Fitting a nanobody to the strand and helix of RaiA

An exposed strand beside a helix poses a mixed chemical problem: backbone groups need hydrogen-bond partners, greasy side chains need cover, and nearby charges must stay hydrated or paired. Such is this site on the ribosome-associated translation inhibitor RaiA from a Candidatus Woesearchaeota archaeon. All structures and binding effects here come from computer modelling, not measurement.

Target: MAKEIPDQEIIQFIGLKELEPMEQETVQRLTTENYTKIKRDLKNITSLKVHVKTYKKEGEQKKFSLHVQAIYPGGTIESNRSHDFELPRAIHKAFNDIKEQIHHKLHTDTNREKAYE

Starting nanobody: QVQLVESGGGLVQTGGSLRLSCAASGRISSTYLMGWFRQAPGKEREFVSSIVWNTPLTFYANSVKGRFTISRDNAKNTVYLQMNSLKAEDTAVYYCAAVRITESIRPRADAFDYWGQGTQVTVSS

Structure prediction before any mutation:
Amino acid sequence: MAKEIPDQEIIQFIGLKELEPMEQETVQRLTTENYTKIKRDLKNITSLKVHVKTYKKEGEQKKFSLHVQAIYPGGTIESNRSHDFELPRAIHKAFNDIKEQIHHKLHTDTNREKAYE
Amino acid sequence: QVQLVESGGGLVQTGGSLRLSCAASGRISSTYLMGWFRQAPGKEREFVSSIVWNTPLTFYANSVKGRFTISRDNAKNTVYLQMNSLKAEDTAVYYCAAVRITESIRPRADAFDYWGQGTQVTVSS
């Protein structure tokens, strides 16, 4: 039965307050760009959570870690191992991981004639 | 400061179409969420549609999916709502709204900071 989608948070960001303003903008922008691609393939997505953590030891370059969860009625697809010293690369790794898992889910269903997909 | 001015409302017959415009003035950054809400007499303001300013990411209430289309024109700093196949229950004051995306994107009126004064849409049978 088709039902109206509940009113919920569509995208939630966690950990942005610990980032510099330009870094916050980067997370927001790249997340919304990637959400478009995710929604195209996972049409029943209900929400996306993006948690950014930073790590910095004395004398070392700051490192970023991304934990992304795509939530839909069938469960949650998550990426929790993406990190990099450059924030855009860490974000790219996390969303590529999510998109690969979505594509795997879609192609393991029953499409045997297109083994490359 | 962001100021929003709606236009394009009016009287239309059931099954007809209208296009609403929302002209924005002031600073619109790449991470703004723009949206349309509506309020019928005696009812709460409800979400209709939204668009992220710098991407083609759009959201729709289930009651308008397939009939309404939100779009933007960056050169004119304007958001549009194309309303097709209008029904009597679409009668309402339509409001344009905007918010800078910070920690979430939510399809709720209390998540939006800037509002226009509204434009009346009346669908007669």

Residues are numbered sequentially along each chain, not by an antibody scheme. Each variant is built on and compared with the reference, the best design so far.

The first variant combines R106Y and P107W in CDR3, where the old residues rest on the target's E9 and I10, respectively. Predicted binding is much weaker, and no reliable pose emerges. Two aromatic rings may crowd the strand, or losing proline may loosen the loop.

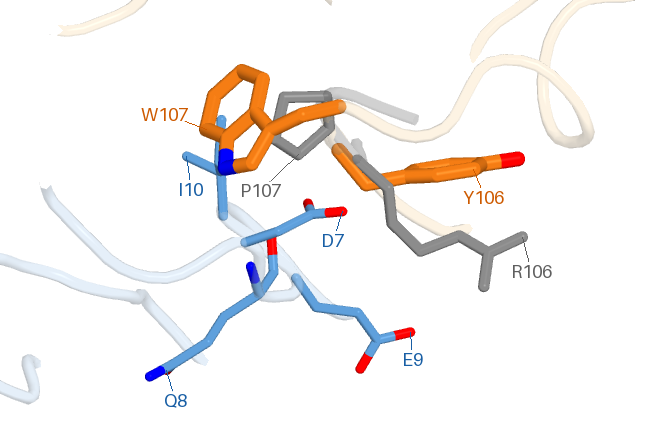
R106Y and P107W overlaid on the earlier pose near target D7 to I10, with old side chains gray, new ones orange and target residues blue. Here and below, any dashes link polar atoms that lie close in one sampled model; the text goes by what most predictions agree on, which may be fewer bonds.

Y32F edits a CDR1 residue with no steady target contact, while R108T replaces a CDR3 arginine salt-bridged to the target's D7. The modelled interaction gets much stronger, and this becomes the reference. Neither new residue holds a contact, and the binder's R106 takes over from P107 against the target's I10. The salt bridge seems dispensable, but neither edit can be credited alone.

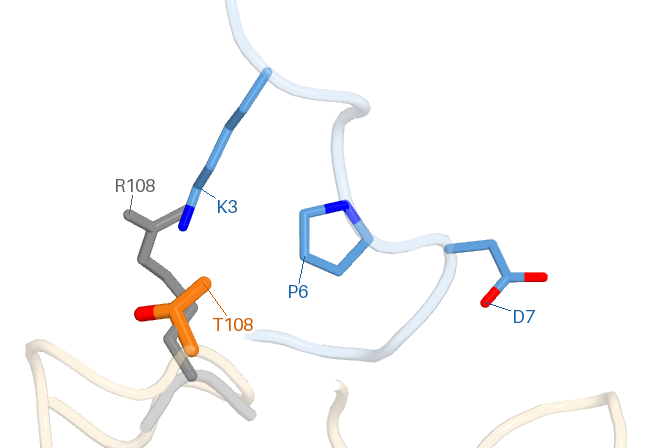
R108T beside target K3, P6 and D7.

V99T adds a hydroxyl at a CDR3 position without a steady target contact. Predicted binding is essentially unchanged, so valine stays. Threonine makes no contact either, and its similar shape may explain the tolerance, although the binder's R106 loses its packing on target I10.

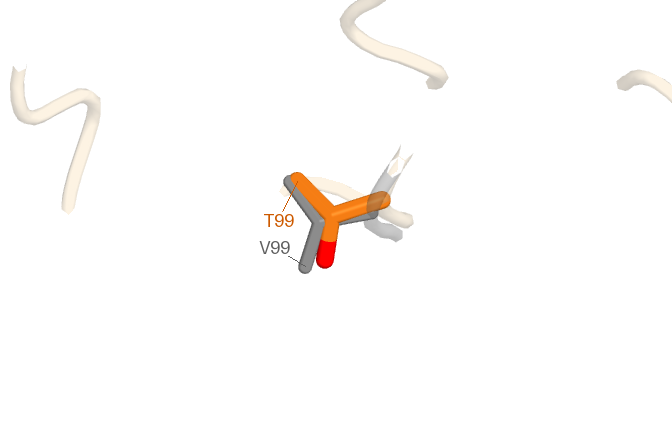
V99T, with no target residue close enough to draw.

In CDR2, W53R exchanges a tryptophan that has no lasting hold on the target for a positive charge. The edit is expected to help and is carried forward. Arginine also forms no steady contact, so the contacts leave this gain unexplained.

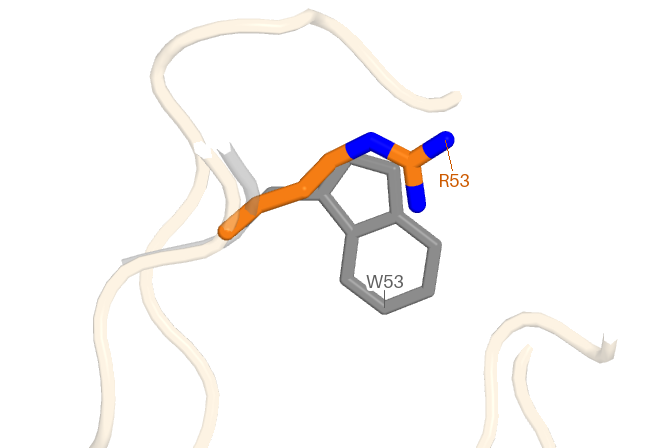
W53R, with no target residue within drawing range.

T55N alters a CDR2 threonine lying against the target helix at T32 and E33. The modelled interaction is about the same, and the reference stands. Asparagine keeps that packing and hydrogen-bonds to target T32, while the binder's framework N62 meets target D7. The new bond may merely replace one to water.

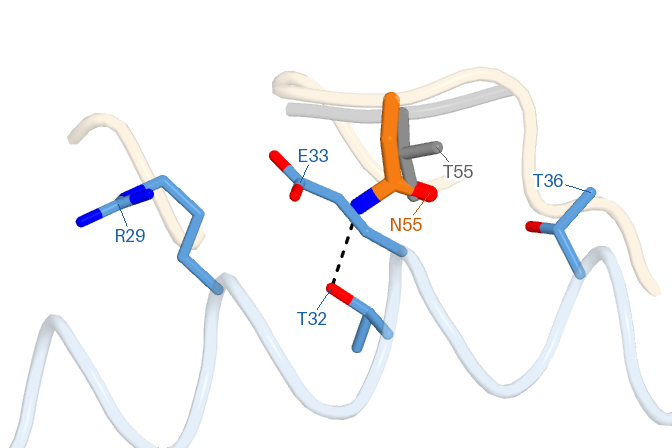
T55N near target R29, T32, E33 and T36.

P56T and F59E come together in CDR2, where the proline grazes the target's T36 and the phenylalanine packs against its Y35. The pair is predicted to destabilize the complex greatly and is dropped. The model finds no dependable pose. Putting a charge in place of an aromatic contact is a plausible cause, though the lost proline could also matter.

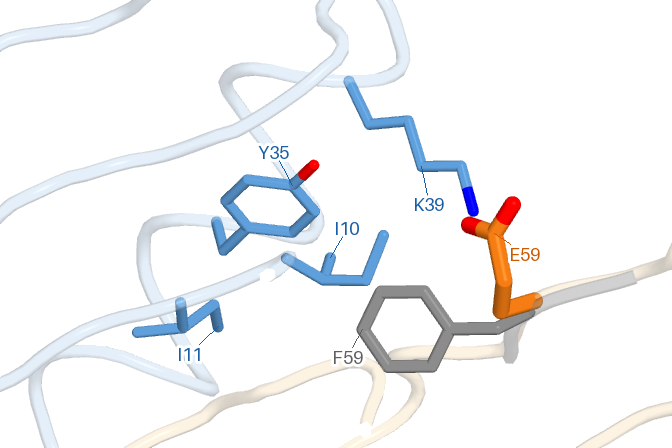
F59E overlaid on the earlier pose, with target I10, I11, Y35 and K39.

T31L replaces a small, polar CDR1 residue nestled against the target's E25 and Q28. This variant is predicted to bind far more weakly. Leucine finds no steady contact, and although the binder's F32 reaches the helix, its I101 and T102 lose contacts with target Q28 and its T58 loses a backbone hydrogen bond to target K39. A larger, greasy side chain probably fits poorly in this polar spot.

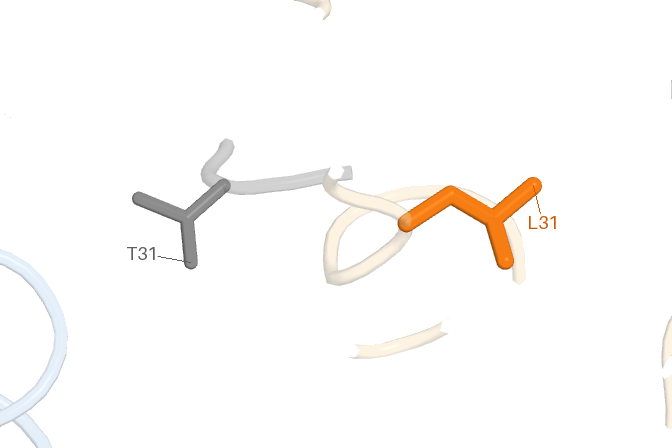
T31L with the old binder overlaid on the new pose and no target residue near enough to draw.

F32W enlarges a CDR1 ring that makes no steady target contact in the reference. Predicted binding holds level, and phenylalanine is kept. Tryptophan gains no contact, suggesting room for bulk but no reward for it.

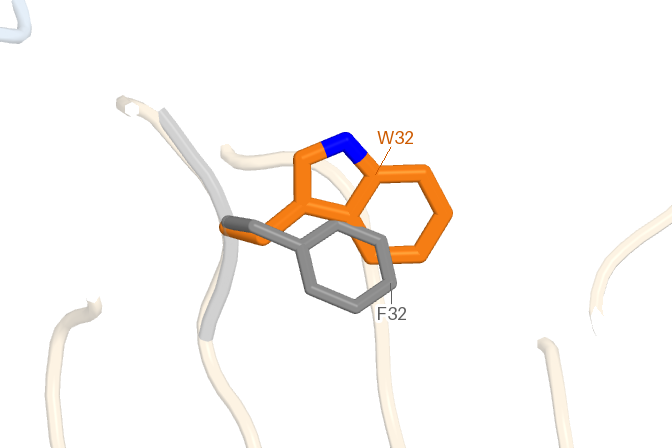
F32W, with no target residue in drawing range.

L57V and F59W reshape neighboring CDR2 side chains: the leucine covers target T32 and Y35, and the phenylalanine also meets Y35. The modelled interaction gets much weaker. Tryptophan reaches target I10 and I11 as well as Y35, but valine retains only T32. The binder's T55 also leaves target T32, and its T58 loses the bond to K39. Together the edits may unseat the loop despite the ring's wider reach.

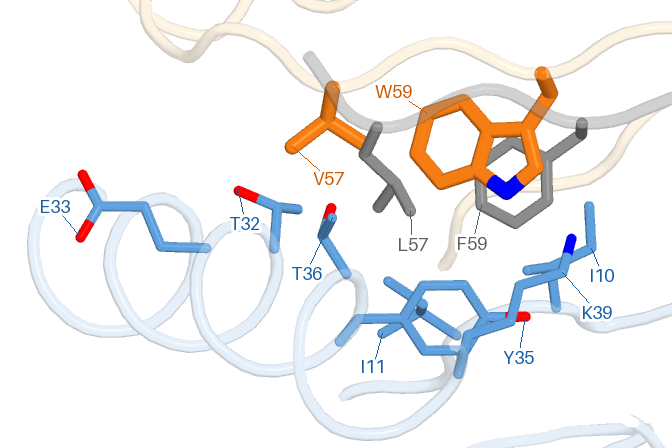
L57V and F59W among target I10, I11, T32, Y35 and their neighbors.

S30E changes a CDR1 serine hydrogen-bonded to target E25. With it comes I105V, at a CDR3 residue that packs on target I11 and pairs with it backbone to backbone. The combination is expected to hurt badly, and no trustworthy pose results. Glutamate could repel E25, and valine could underfill the space beside I11, but the effects cannot be separated.

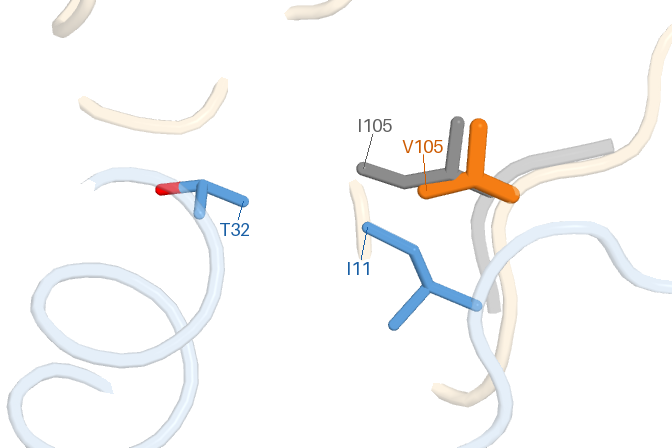
I105V beside target I11 and T32.

T55V and T58N replace CDR2 threonines, the first touching target T32 and E33, the second making the backbone bond to target K39. Predicted binding is far weaker. Valine preserves the packing, whereas asparagine has no steady contact. That casts suspicion on T58N without isolating it, since a side chain can influence where its backbone sits.

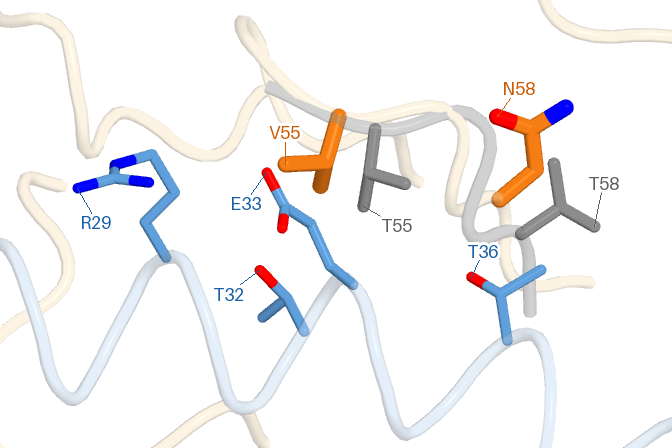
T55V and T58N with target R29, T32, E33 and T36.

R106H swaps a CDR3 arginine that only brushes the target's E9 and I10. It is predicted to destabilize the complex substantially. Histidine packs against target Q8, E9 and I10, but the pose shifts, breaking the binder's contacts from T31 to E25, T58 to K39 and F59 to Y35. A ring may sit less easily here than a flexible chain, which would also fit the earlier tyrosine variant.

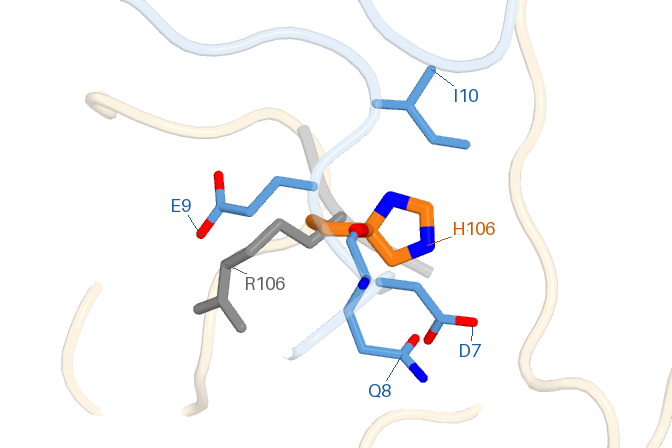
R106H alongside target D7, Q8, E9 and I10.

I105K puts a charge on the CDR3 residue that pairs with and covers target I11. The variant is predicted to bind much more weakly, with no convincing pose. Lysine probably supplies neither the shape nor the nonpolar surface of isoleucine.

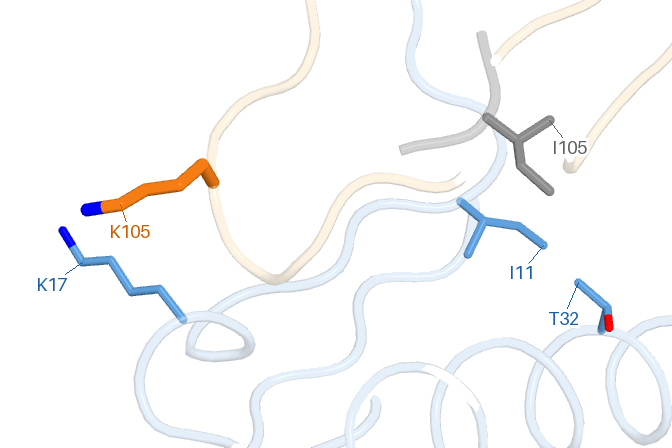
I105K overlaid on the earlier pose near target I11, K17 and T32.

I105L moves just a branch point in that same side chain against target I11. The modelled interaction again gets much weaker. Leucine keeps the backbone pairing and adds packing on target F13, and the binder's R100 bonds to target Q24 and Q28. Yet its T31, T58 and F59 lose their contacts with E25, K39 and Y35. Taken with the valine and lysine variants, this suggests that isoleucine's exact shape matters.

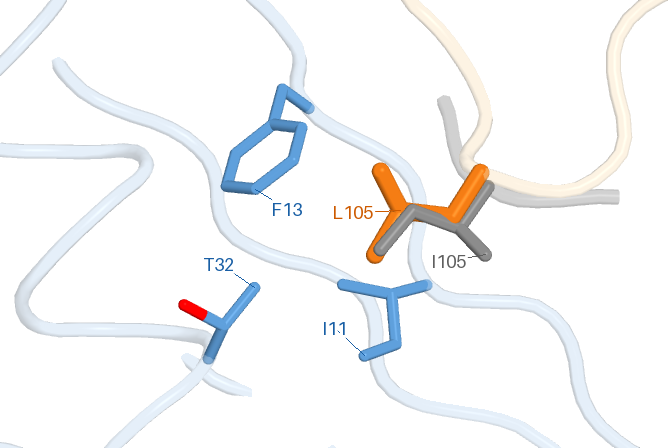
I105L with target I11, F13 and T32.

D110N neutralizes a CDR3 aspartate that has no steady target contact. Predicted binding weakens sharply, so aspartate remains. Asparagine makes no contact either, leaving the loss unexplained, although the charge might support the loop's own structure.

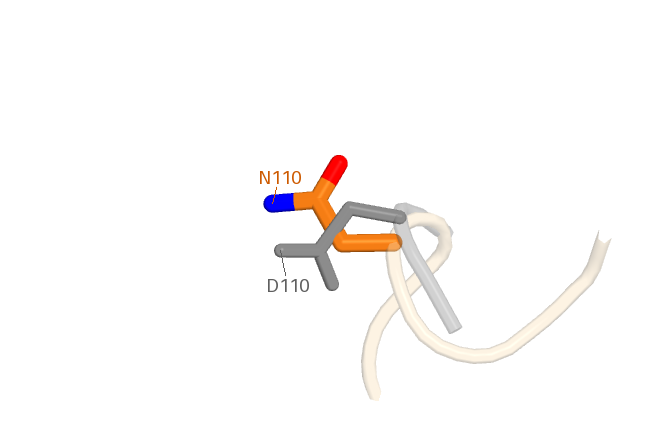
D110N with the old binder overlaid on the new pose and no target residue close enough to draw.

N54H introduces a ring at a CDR2 position resting on the target's R29. The edit is predicted to stabilize the complex and joins the reference. Histidine keeps that packing and hydrogen-bonds to target T32, while the binder's N62 packs on and bonds to target D7. Since T55N also bonded to T32 without benefit, the gain may depend on the ring's fit or the N62 bond.

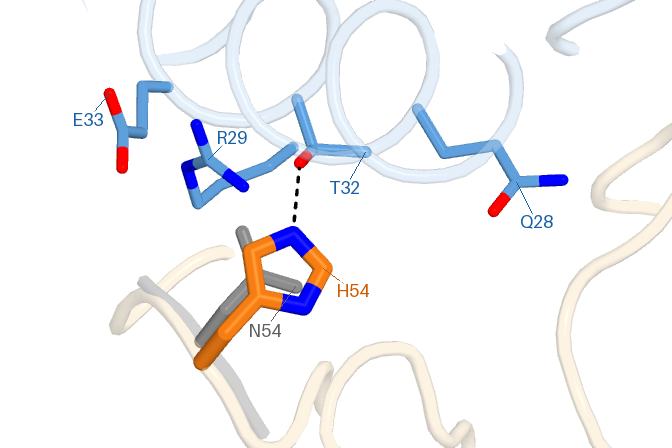
N54H beside target Q28, R29, T32 and E33.

The best design overall carries Y32F, W53R, N54H and R108T. It has a confidently modelled interface and is predicted to bind far more tightly than the starting nanobody.

Final nanobody: QVQLVESGGGLVQTGGSLRLSCAASGRISSTFLMGWFRQAPGKEREFVSSIVRHTPLTFYANSVKGRFTISRDNAKNTVYLQMNSLKAEDTAVYYCAAVRITESIRPTADAFDYWGQGTQVTVSS

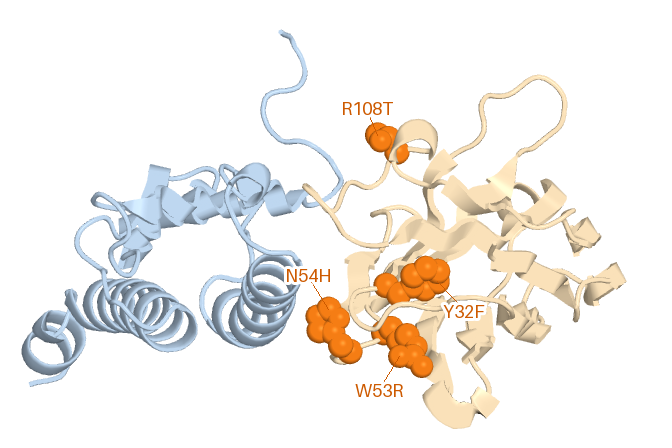
The final complex, with the target pale blue, the binder pale orange and changed side chains as orange spheres.

The predictions favor a binder that holds strand and helix together. Along the strand, the binder's E103 and I105 pair with the backbones of target F13 and I11, with isoleucine preferred at 105 and flexible arginine at 106. On the helix, they favor small polar S30 and T31 near target E25 and Q28, backbone bonds from I101 and T102 to Q28, histidine at 54 against R29 and T32, and hydrophobic L57 and F59 over Y35. The binder's T58 bond to target K39 is lost repeatedly in variants with weaker predicted binding.

Outside direct contact, the predictions favor keeping the binder's R53, D110 and the F32 and T108 pair. They argue against leucine at 31, rings at 106 and even conservative swaps at 105, and against adding local contacts at the cost of those that seat the other loops.